# Reading a nanobody interface with ribosomal protein L11 methyltransferase

The target is the 50S ribosomal protein L11 methyltransferase of Gammaproteobacteria, possibly a single domain: MPEVFELPEENLFNVFNILLLENKHRLVKQLKKCYEPNVHGHKTWSSSFLLMDYFQTHNIIKRSSDVIELGCGWGAASIYCKKNGAKSVTGLDIDDNVFPYLEVQAALNDVTIKESRRSYEKLTARHLAQYNLMIGADICFWDDLAVKLEKLFKRALGAGVKRILLADPGRQPFLDLAERCQNFAKVDLREWYVCDPEYFDGYVLDLKPKTSKKAN

The starting binder is this nanobody: QVQLQESGGGLVQAGGSLRLSCTYSGQTSGVNAVGWFRQAPGKERETVATIGIRLGRTQYADAVKGRFTISRDNAKDTVYLEMNSLKPEDTAVYYCASAPFGGSLRDSDNWGQGTQVTVSS

The two are predicted to dock like this:
Amino acid sequence: MPEVFELPEENLFNVFNILLLENKHRLVKQLKKCYEPNVHGHKTWSSSFLLMDYFQTHNIIKRSSDVIELGCGWGAASIYCKKNGAKSVTGLDIDDNVFPYLEVQAALNDVTIKESRRSYEKLTARHLAQYNLMIGADICFWDDLAVKLEKLFKRALGAGVKRILLADPGRQPFLDLAERCQNFAKVDLREWYVCDPEYFDGYVLDLKPKTSKKAN
Amino acid sequence: QVQLQESGGGLVQAGGSLRLSCTYSGQTSGVNAVGWFRQAPGKERETVATIGIRLGRTQYADAVKGRFTISRDNAKDTVYLEMNSLKPEDTAVYYCASAPFGGSLRDSDNWGQGTQVTVSS
Repeated sequence: MPEVFELPEENLFNVFNILLLENKHRLVKQLKKCYEPNVHGHKTWSSSFLLMDYFQTHNIIKRSSDVIELGCGWGAASIYCKKNGAKSVTGLDIDDNVFPYLEVQAALNDVTIKESRRSYEKLTARHLAQYNLMIGADICFWDDLAVKLEKLFKRALGAGVKRILLADPGRQPFLDLAERCQNFAKVDLREWYVCDPEYFDGYVLDLKPKTSKKAN
Repeated sequence: QVQLQESGGGLVQAGGSLRLSCTYSGQTSGVNAVGWFRQAPGKERETVATIGIRLGRTQYADAVKGRFTISRDNAKDTVYLEMNSLKPEDTAVYYCASAPFGGSLRDSDNWGQGTQVTVSS
């Protein structure tokens, strides 16, 4: 982990009351010398901004929130949740090269985010029982991932997760996932946009458990 | 690859109007947003207006609100900038840029060559 001596204001931006690093930031360039991410975690922030705006608009994050972020990357949405009072926030990513970036960005915001390197298949009901909110931004790029996410969402809701919120620019596997989730969850799929830090549009998928029926 | 070509620039007197066009070609199914930017000599490039291709949502810089209108024609893969009530401070090279799904316009890899707009007093 590189040592942080100074955090200059250049190539930072402040949005949703959190500080975010741009790709050109000196600290990002330093981290790239040691940690080359295998995933596009630093490349696309748009769906994270859709989530943060949705959270703000609907007052989603509570002091009782125990949050897991799937495919957290550098952790913008996770940092938002923690800064807005979530009880606990865990960033999950299969690529542990993202976590040094998340740690630097979280430190800029005076928060700590728990880290978990784990595939979706390895999130058991026992792991999932510790969370009440599951989130993800731009994580459903392929049909294979959509299948894995569908299975995970069934398991999560069954384990007691109360809400699942995904933002996506409108990729077909994500739209297919939203349709299939109607078989096991209350599904709300909305078009969403933000104009700050720049224009982005897409969708927010909002899943809740169905009205309870006694399972035997 | 997406290629963009601007047209419609020129010389106009203050208070006049121009209409810029940005036609994009190549792998156009991946284009999710298009934006107009401008750069005056010695100044940094700035956003003028953006439009989402799928949803049609627009955003304008404060300096151009009420005077400029961005629009799209998805059948022609073309985005327009209608510029009315032009002022000398609107003088700049105007660029269009495109972004894919989830991509940034400001940091786009896909820019046109630019078209000069000159507004004389």

The site includes the target's Pro169–Arg171 loop and the stretch from Glu191 to Tyr203, which mixes aromatic and acidic side chains. Binding effects and structures here come from computation, not measurement.

Each candidate edits the template, meaning the best design so far. Edited residues always belong to the binder, and numbering runs sequentially along each chain rather than following an antibody scheme.

## The binding loops and the target's Pro169–Arg171 loop

Val31 in CDR1 has no lasting contact with the target. Does V31I weaken or strengthen binding?

It strengthens predicted binding and joins the template. Ile31 makes no lasting contact either, so the effect is probably indirect. Among other shifts, binder Phe101 gains a backbone hydrogen bond to target Arg171, while binder Asn32 and Arg54 lose polar links to target Asp201.

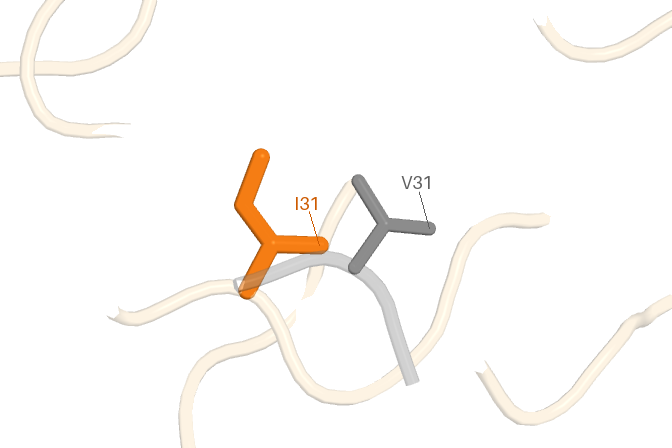
V31I has its old side chain in gray and its new one in orange, with no target residue (blue in other close-ups) near enough to draw. Each close-up shows one of several predicted models, with close polar atoms joined by dashes; the text counts only contacts that most of the models share.

Binder Thr50 in CDR2 grazes target Tyr199. In CDR3, Phe101 rests against target Pro169 and Arg171, and Leu105 makes a backbone hydrogen bond to target Glu198. Are T50I, F101R and L105M together beneficial, detrimental or neutral?

They are predicted to be highly detrimental, and the template stands. No reliable bound arrangement emerges. Placing arginine beside target Arg171 may cause repulsion, but no edit can be singled out.

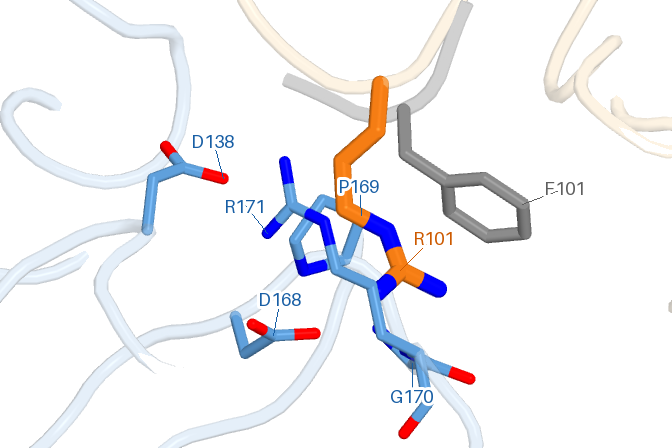
F101R is overlaid on the earlier pose, near target Asp138, Pro169 and Arg171.

How does F101W alone, replacing that same ring against target Pro169 and Arg171, affect recognition?

Modelled recognition suffers, so Phe101 stays. Tryptophan keeps the old contacts and adds target Gly170, while binder Leu55 loses target Glu191. The larger ring may nudge the binder out of its preferred fit.

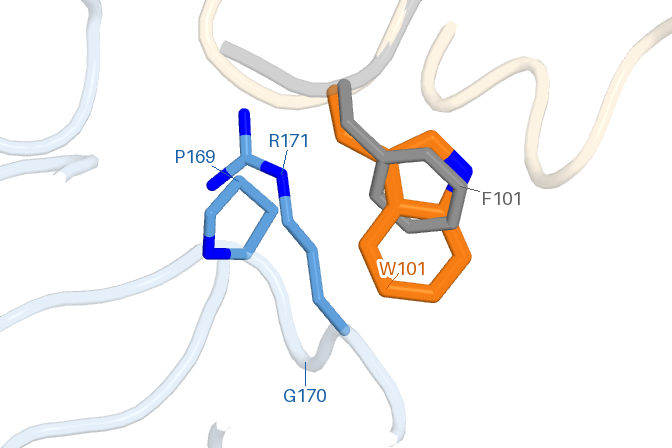
F101W is shown with target Pro169, Gly170 and Arg171.

## CDR1, CDR2 and the target's Glu191–Tyr203 stretch

Binder Asn32 in CDR1 brushes target Pro169, Gln59 in CDR2 lies against target Tyr199, and Pro100 in CDR3 has no stable contact. Do N32Y, Q59I and P100Q weaken or strengthen binding?

They greatly strengthen predicted binding, and all three enter the template. Tyr32 meets target Tyr199 and Phe200, Ile59 meets target Cys195 and Tyr199, and Gln100 remains unengaged. Binder Ala33 and Thr50 also settle against Tyr199. Better burial of this aromatic patch plausibly outweighs the backbone hydrogen bonds lost by binder Phe101 and Gly102, though the credit belongs to the set.

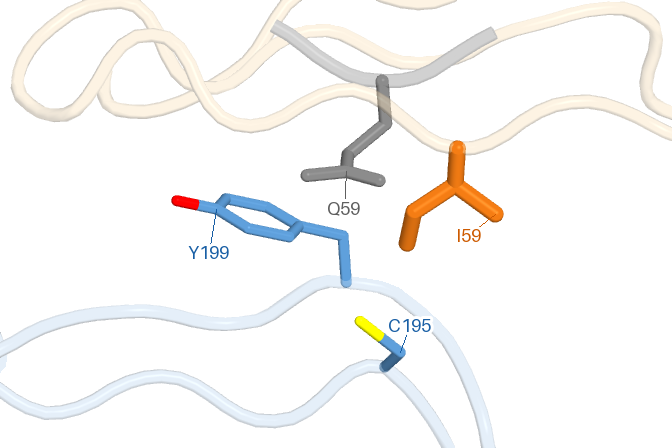
Q59I is shown with target Cys195 and Tyr199.

Binder Arg54 in CDR2 now forms a salt bridge with target Asp201, hydrogen-bonds to the Pro169 backbone and leans on Tyr203. Binder Tyr32 covers the aromatic patch, and Leu105 holds target Glu198. Which label fits Y32E, R54N and L105N together: beneficial, detrimental or neutral?

Strongly detrimental is the prediction, and the edits are dropped. The candidate has no dependable pose. Losing both ring packing and a charge pair could explain this, but their effects cannot be separated.

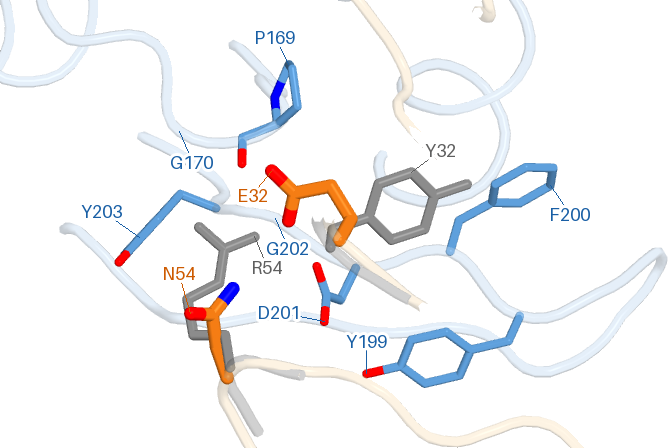
R54N and Y32E are overlaid on the earlier pose, near target Tyr199, Phe200, Asp201 and Tyr203.

What does Y32D alone, replacing the ring against target Tyr199 and Phe200, do to recognition?

Computed recognition suffers badly, so Tyr32 stays. Asp32 keeps only Phe200, and binder Ala33 and Phe101 also lose packing. A short, charged side chain probably covers the rings poorly and may repel target Asp201.

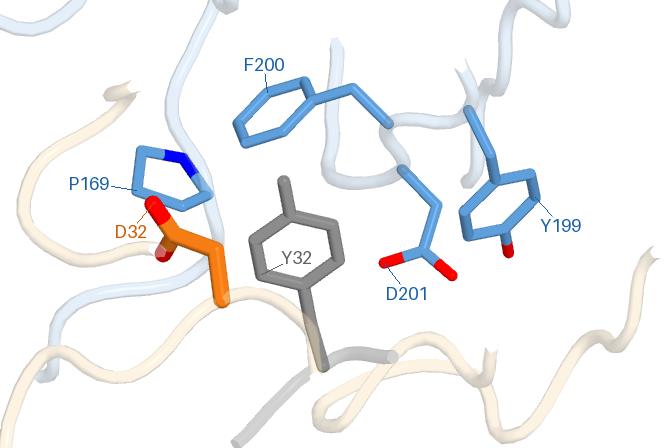
Y32D is shown with target Tyr199, Phe200 and Asp201.

Binder Gly52 in CDR2 skims target Tyr199 and Asp201, the partner of Arg54. Gly102 in CDR3 lightly meets several target residues, including Ser46 and Asp138. Do G52S, R54E and G102D weaken or strengthen binding?

They sharply weaken predicted binding and are discarded. No trustworthy pose remains to inspect. The new acids may repel the target's own, or side chains may crowd the glycine positions.

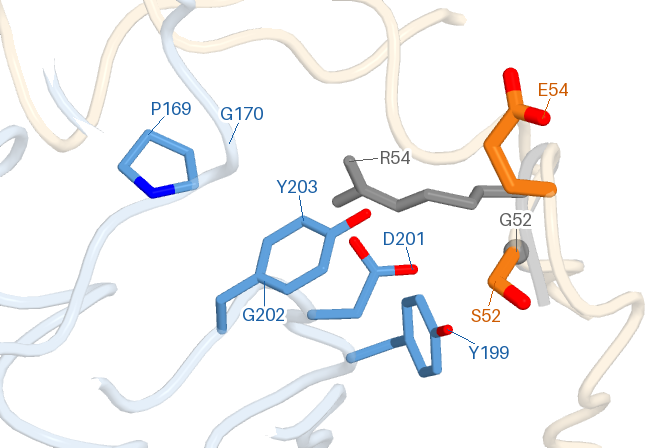
R54E and G52S are overlaid on the earlier pose, near target Tyr199, Asp201 and Tyr203.

Arg57 in CDR2 lies against target Tyr193 and Tyr199. Is R57V beneficial, detrimental or neutral?

It is predicted to be beneficial and joins the template. Valine touches both tyrosines, suggesting that a compact nonpolar group suffices here. Binder Arg54 also trades its hydrogen bond to target Pro169 for a salt bridge with target Glu191, which may contribute.

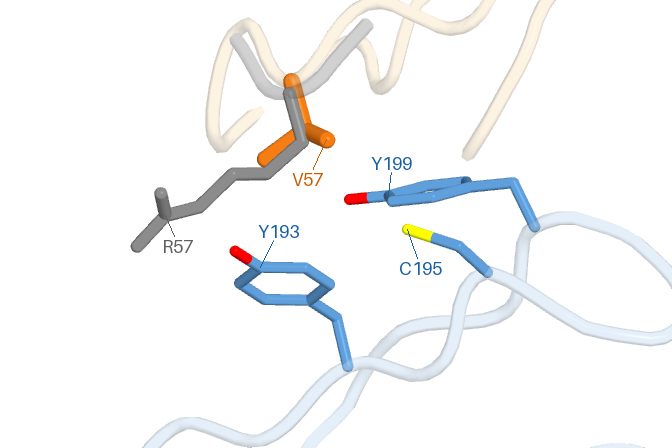
R57V is shown with target Tyr193, Cys195 and Tyr199.

Ala33 in CDR1 sits against target Tyr199. How does A33Y change recognition?

Predicted recognition suffers greatly, so alanine stays. Tyr33 reaches target Tyr199, Phe200 and Asp201, but the binder shifts and its Tyr32 loses those same partners. The added ring appears to displace its neighbour.

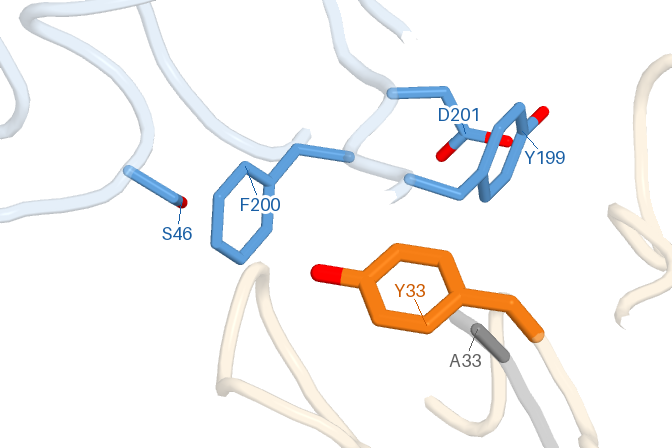
A33Y is shown with target Ser46, Tyr199, Phe200 and Asp201.

## Charged contacts around CDR3 and CDR2

Asp109 in CDR3 forms a salt bridge with target Lys43. Does D109R weaken or strengthen binding?

It weakens predicted binding severely, and Asp109 is kept. The binder can no longer be placed with confidence, probably because reversing the charge turns attraction into repulsion.

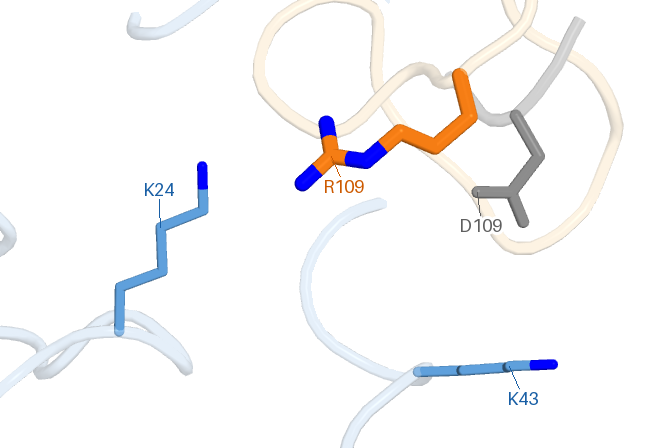
D109R is shown with target Lys24 and Lys43.

Arg106 in CDR3 touches target Phe13 and Glu198 and forms a salt bridge with Glu22. Would you call R106K beneficial, detrimental or neutral?

It is about neutral in the prediction, leaving the template unchanged. Lys106 gives up those interactions for a backbone hydrogen bond to Glu198, which also gains a bond from binder Ser104. The exchanges may cancel.

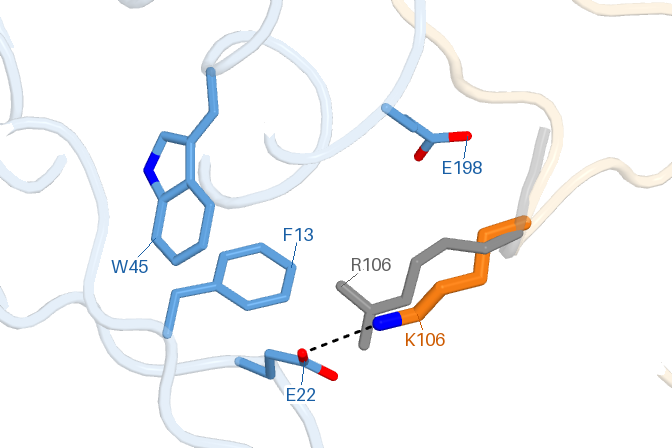
R106K is shown with target Phe13, Glu22, Trp45 and Glu198.

Leu105 bonds to target Glu198 through its backbone. What is the effect of L105K on recognition?

Modelled recognition suffers heavily, so leucine stays. Lys105 has no persistent contact, the pose moves, and binder Arg54 loses target Glu191 and Tyr203. Leucine may support the loop's shape, but the contacts do not explain why its side chain matters.

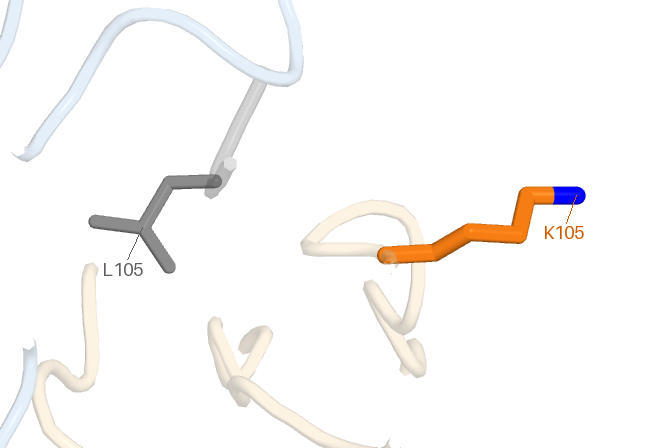
L105K is shown with the old binder overlaid on the new pose and no target residue near enough to draw.

Leu55 in CDR2 rests on target Tyr193 and Asp201. Does L55R weaken or strengthen binding?

Neither; predicted binding is roughly steady, and the template stands. Arg55 keeps both contacts, adding a salt bridge to target Glu191 and a hydrogen bond to the Gly202 backbone. Binder Arg54 loses Glu191, however, so the bridge seems merely to change hands.

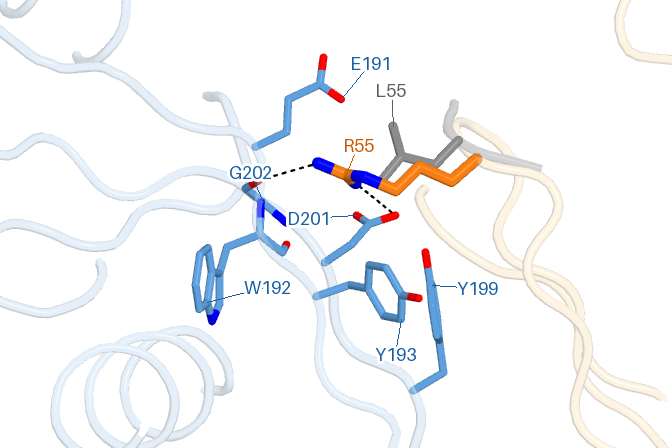
L55R is shown with target Glu191, Tyr193, Asp201 and Gly202.

R106S replaces the arginine that reaches target Phe13, Glu22 and Glu198. Is it beneficial, detrimental or neutral?

The computed effect is essentially neutral, and Arg106 remains. Serine hydrogen-bonds to Glu198 through both backbone and side chain. Together with R106K, this suggests that the Glu22 salt bridge is replaceable.

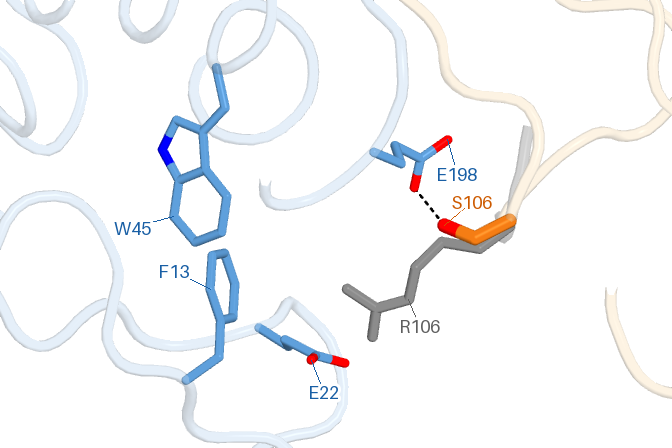
R106S is shown with target Phe13, Glu22, Trp45 and Glu198.

Ser104 in CDR3 touches target Phe200. How does recognition respond to S104N?

Predicted recognition looks much the same, so serine stays. Asn104 keeps Phe200 and adds packing and a hydrogen bond with target Glu198. Binder Arg106 loses its own packing there, perhaps offsetting the gain.

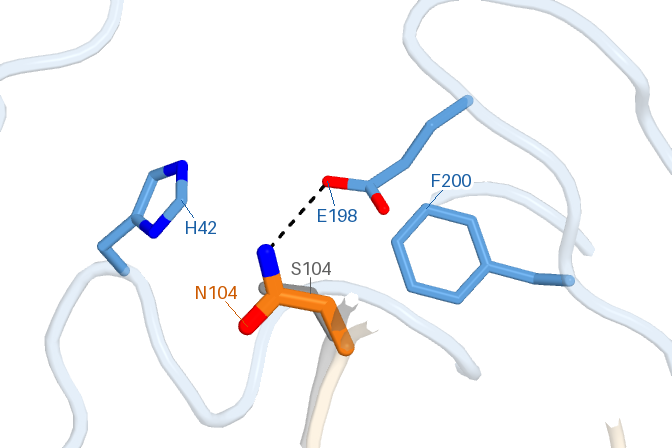
S104N is shown with target His42, Glu198 and Phe200.

Binder Arg54 pairs with target Glu191 and Asp201, Asp107 in CDR3 has no regular partner, and Asp109 pairs with target Lys43. Do R54I, D107Y and D109Q weaken or strengthen binding?

They greatly weaken expected binding and are not kept. Tyr107 hydrogen-bonds to target Glu22, but Ile54 scarcely reaches Asp201 and Gln109 disengages. The lost salt bridges are the likely cause, although each edit's share is unknown.

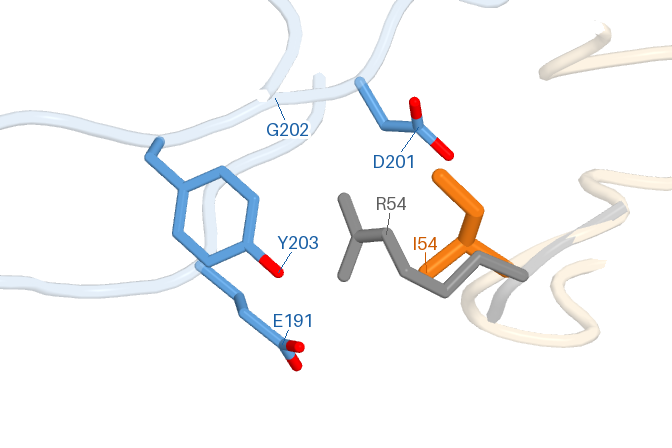
R54I is shown with target Glu191, Asp201 and Tyr203.

## The whole interface

The best design carries V31I, N32Y, R57V, Q59I and P100Q, has a confidently modelled interface, and is predicted to bind far better than the start: QVQLQESGGGLVQAGGSLRLSCTYSGQTSGIYAVGWFRQAPGKERETVATIGIRLGVTIYADAVKGRFTISRDNAKDTVYLEMNSLKPEDTAVYYCASAQFGGSLRDSDNWGQGTQVTVSS

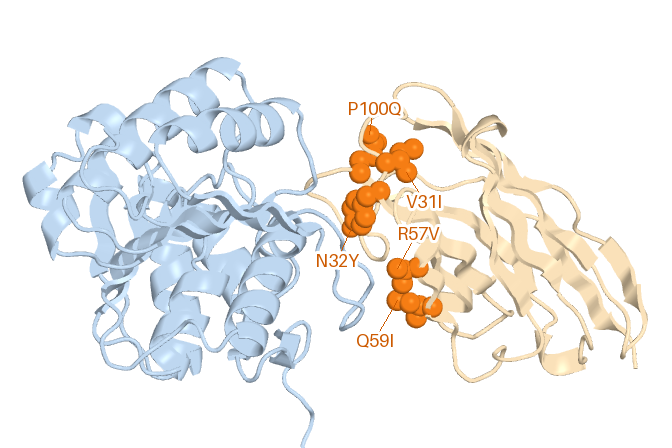
The final complex shows the target in pale blue and the binder in pale orange, with changed side chains as orange spheres.

The predictions favor nonpolar coverage of target Tyr193, Tyr199 and Phe200: an aromatic ring at binder position 32, a small residue at 33, and branched hydrophobic residues at 57 and probably 59. Against the target's Pro169–Arg171 loop, they prefer phenylalanine to tryptophan at 101.

Around this core, they favor matched charges, with binder Arg54 facing target Glu191 and Asp201, and binder Asp109 facing target Lys43. They also favor keeping binder Leu105, while positions 55, 104 and 106 tolerate the substitutions tried. They argue against an acid at 32, bulk at 33, lysine at 105, charge reversal at 109 and combinations that remove Arg54.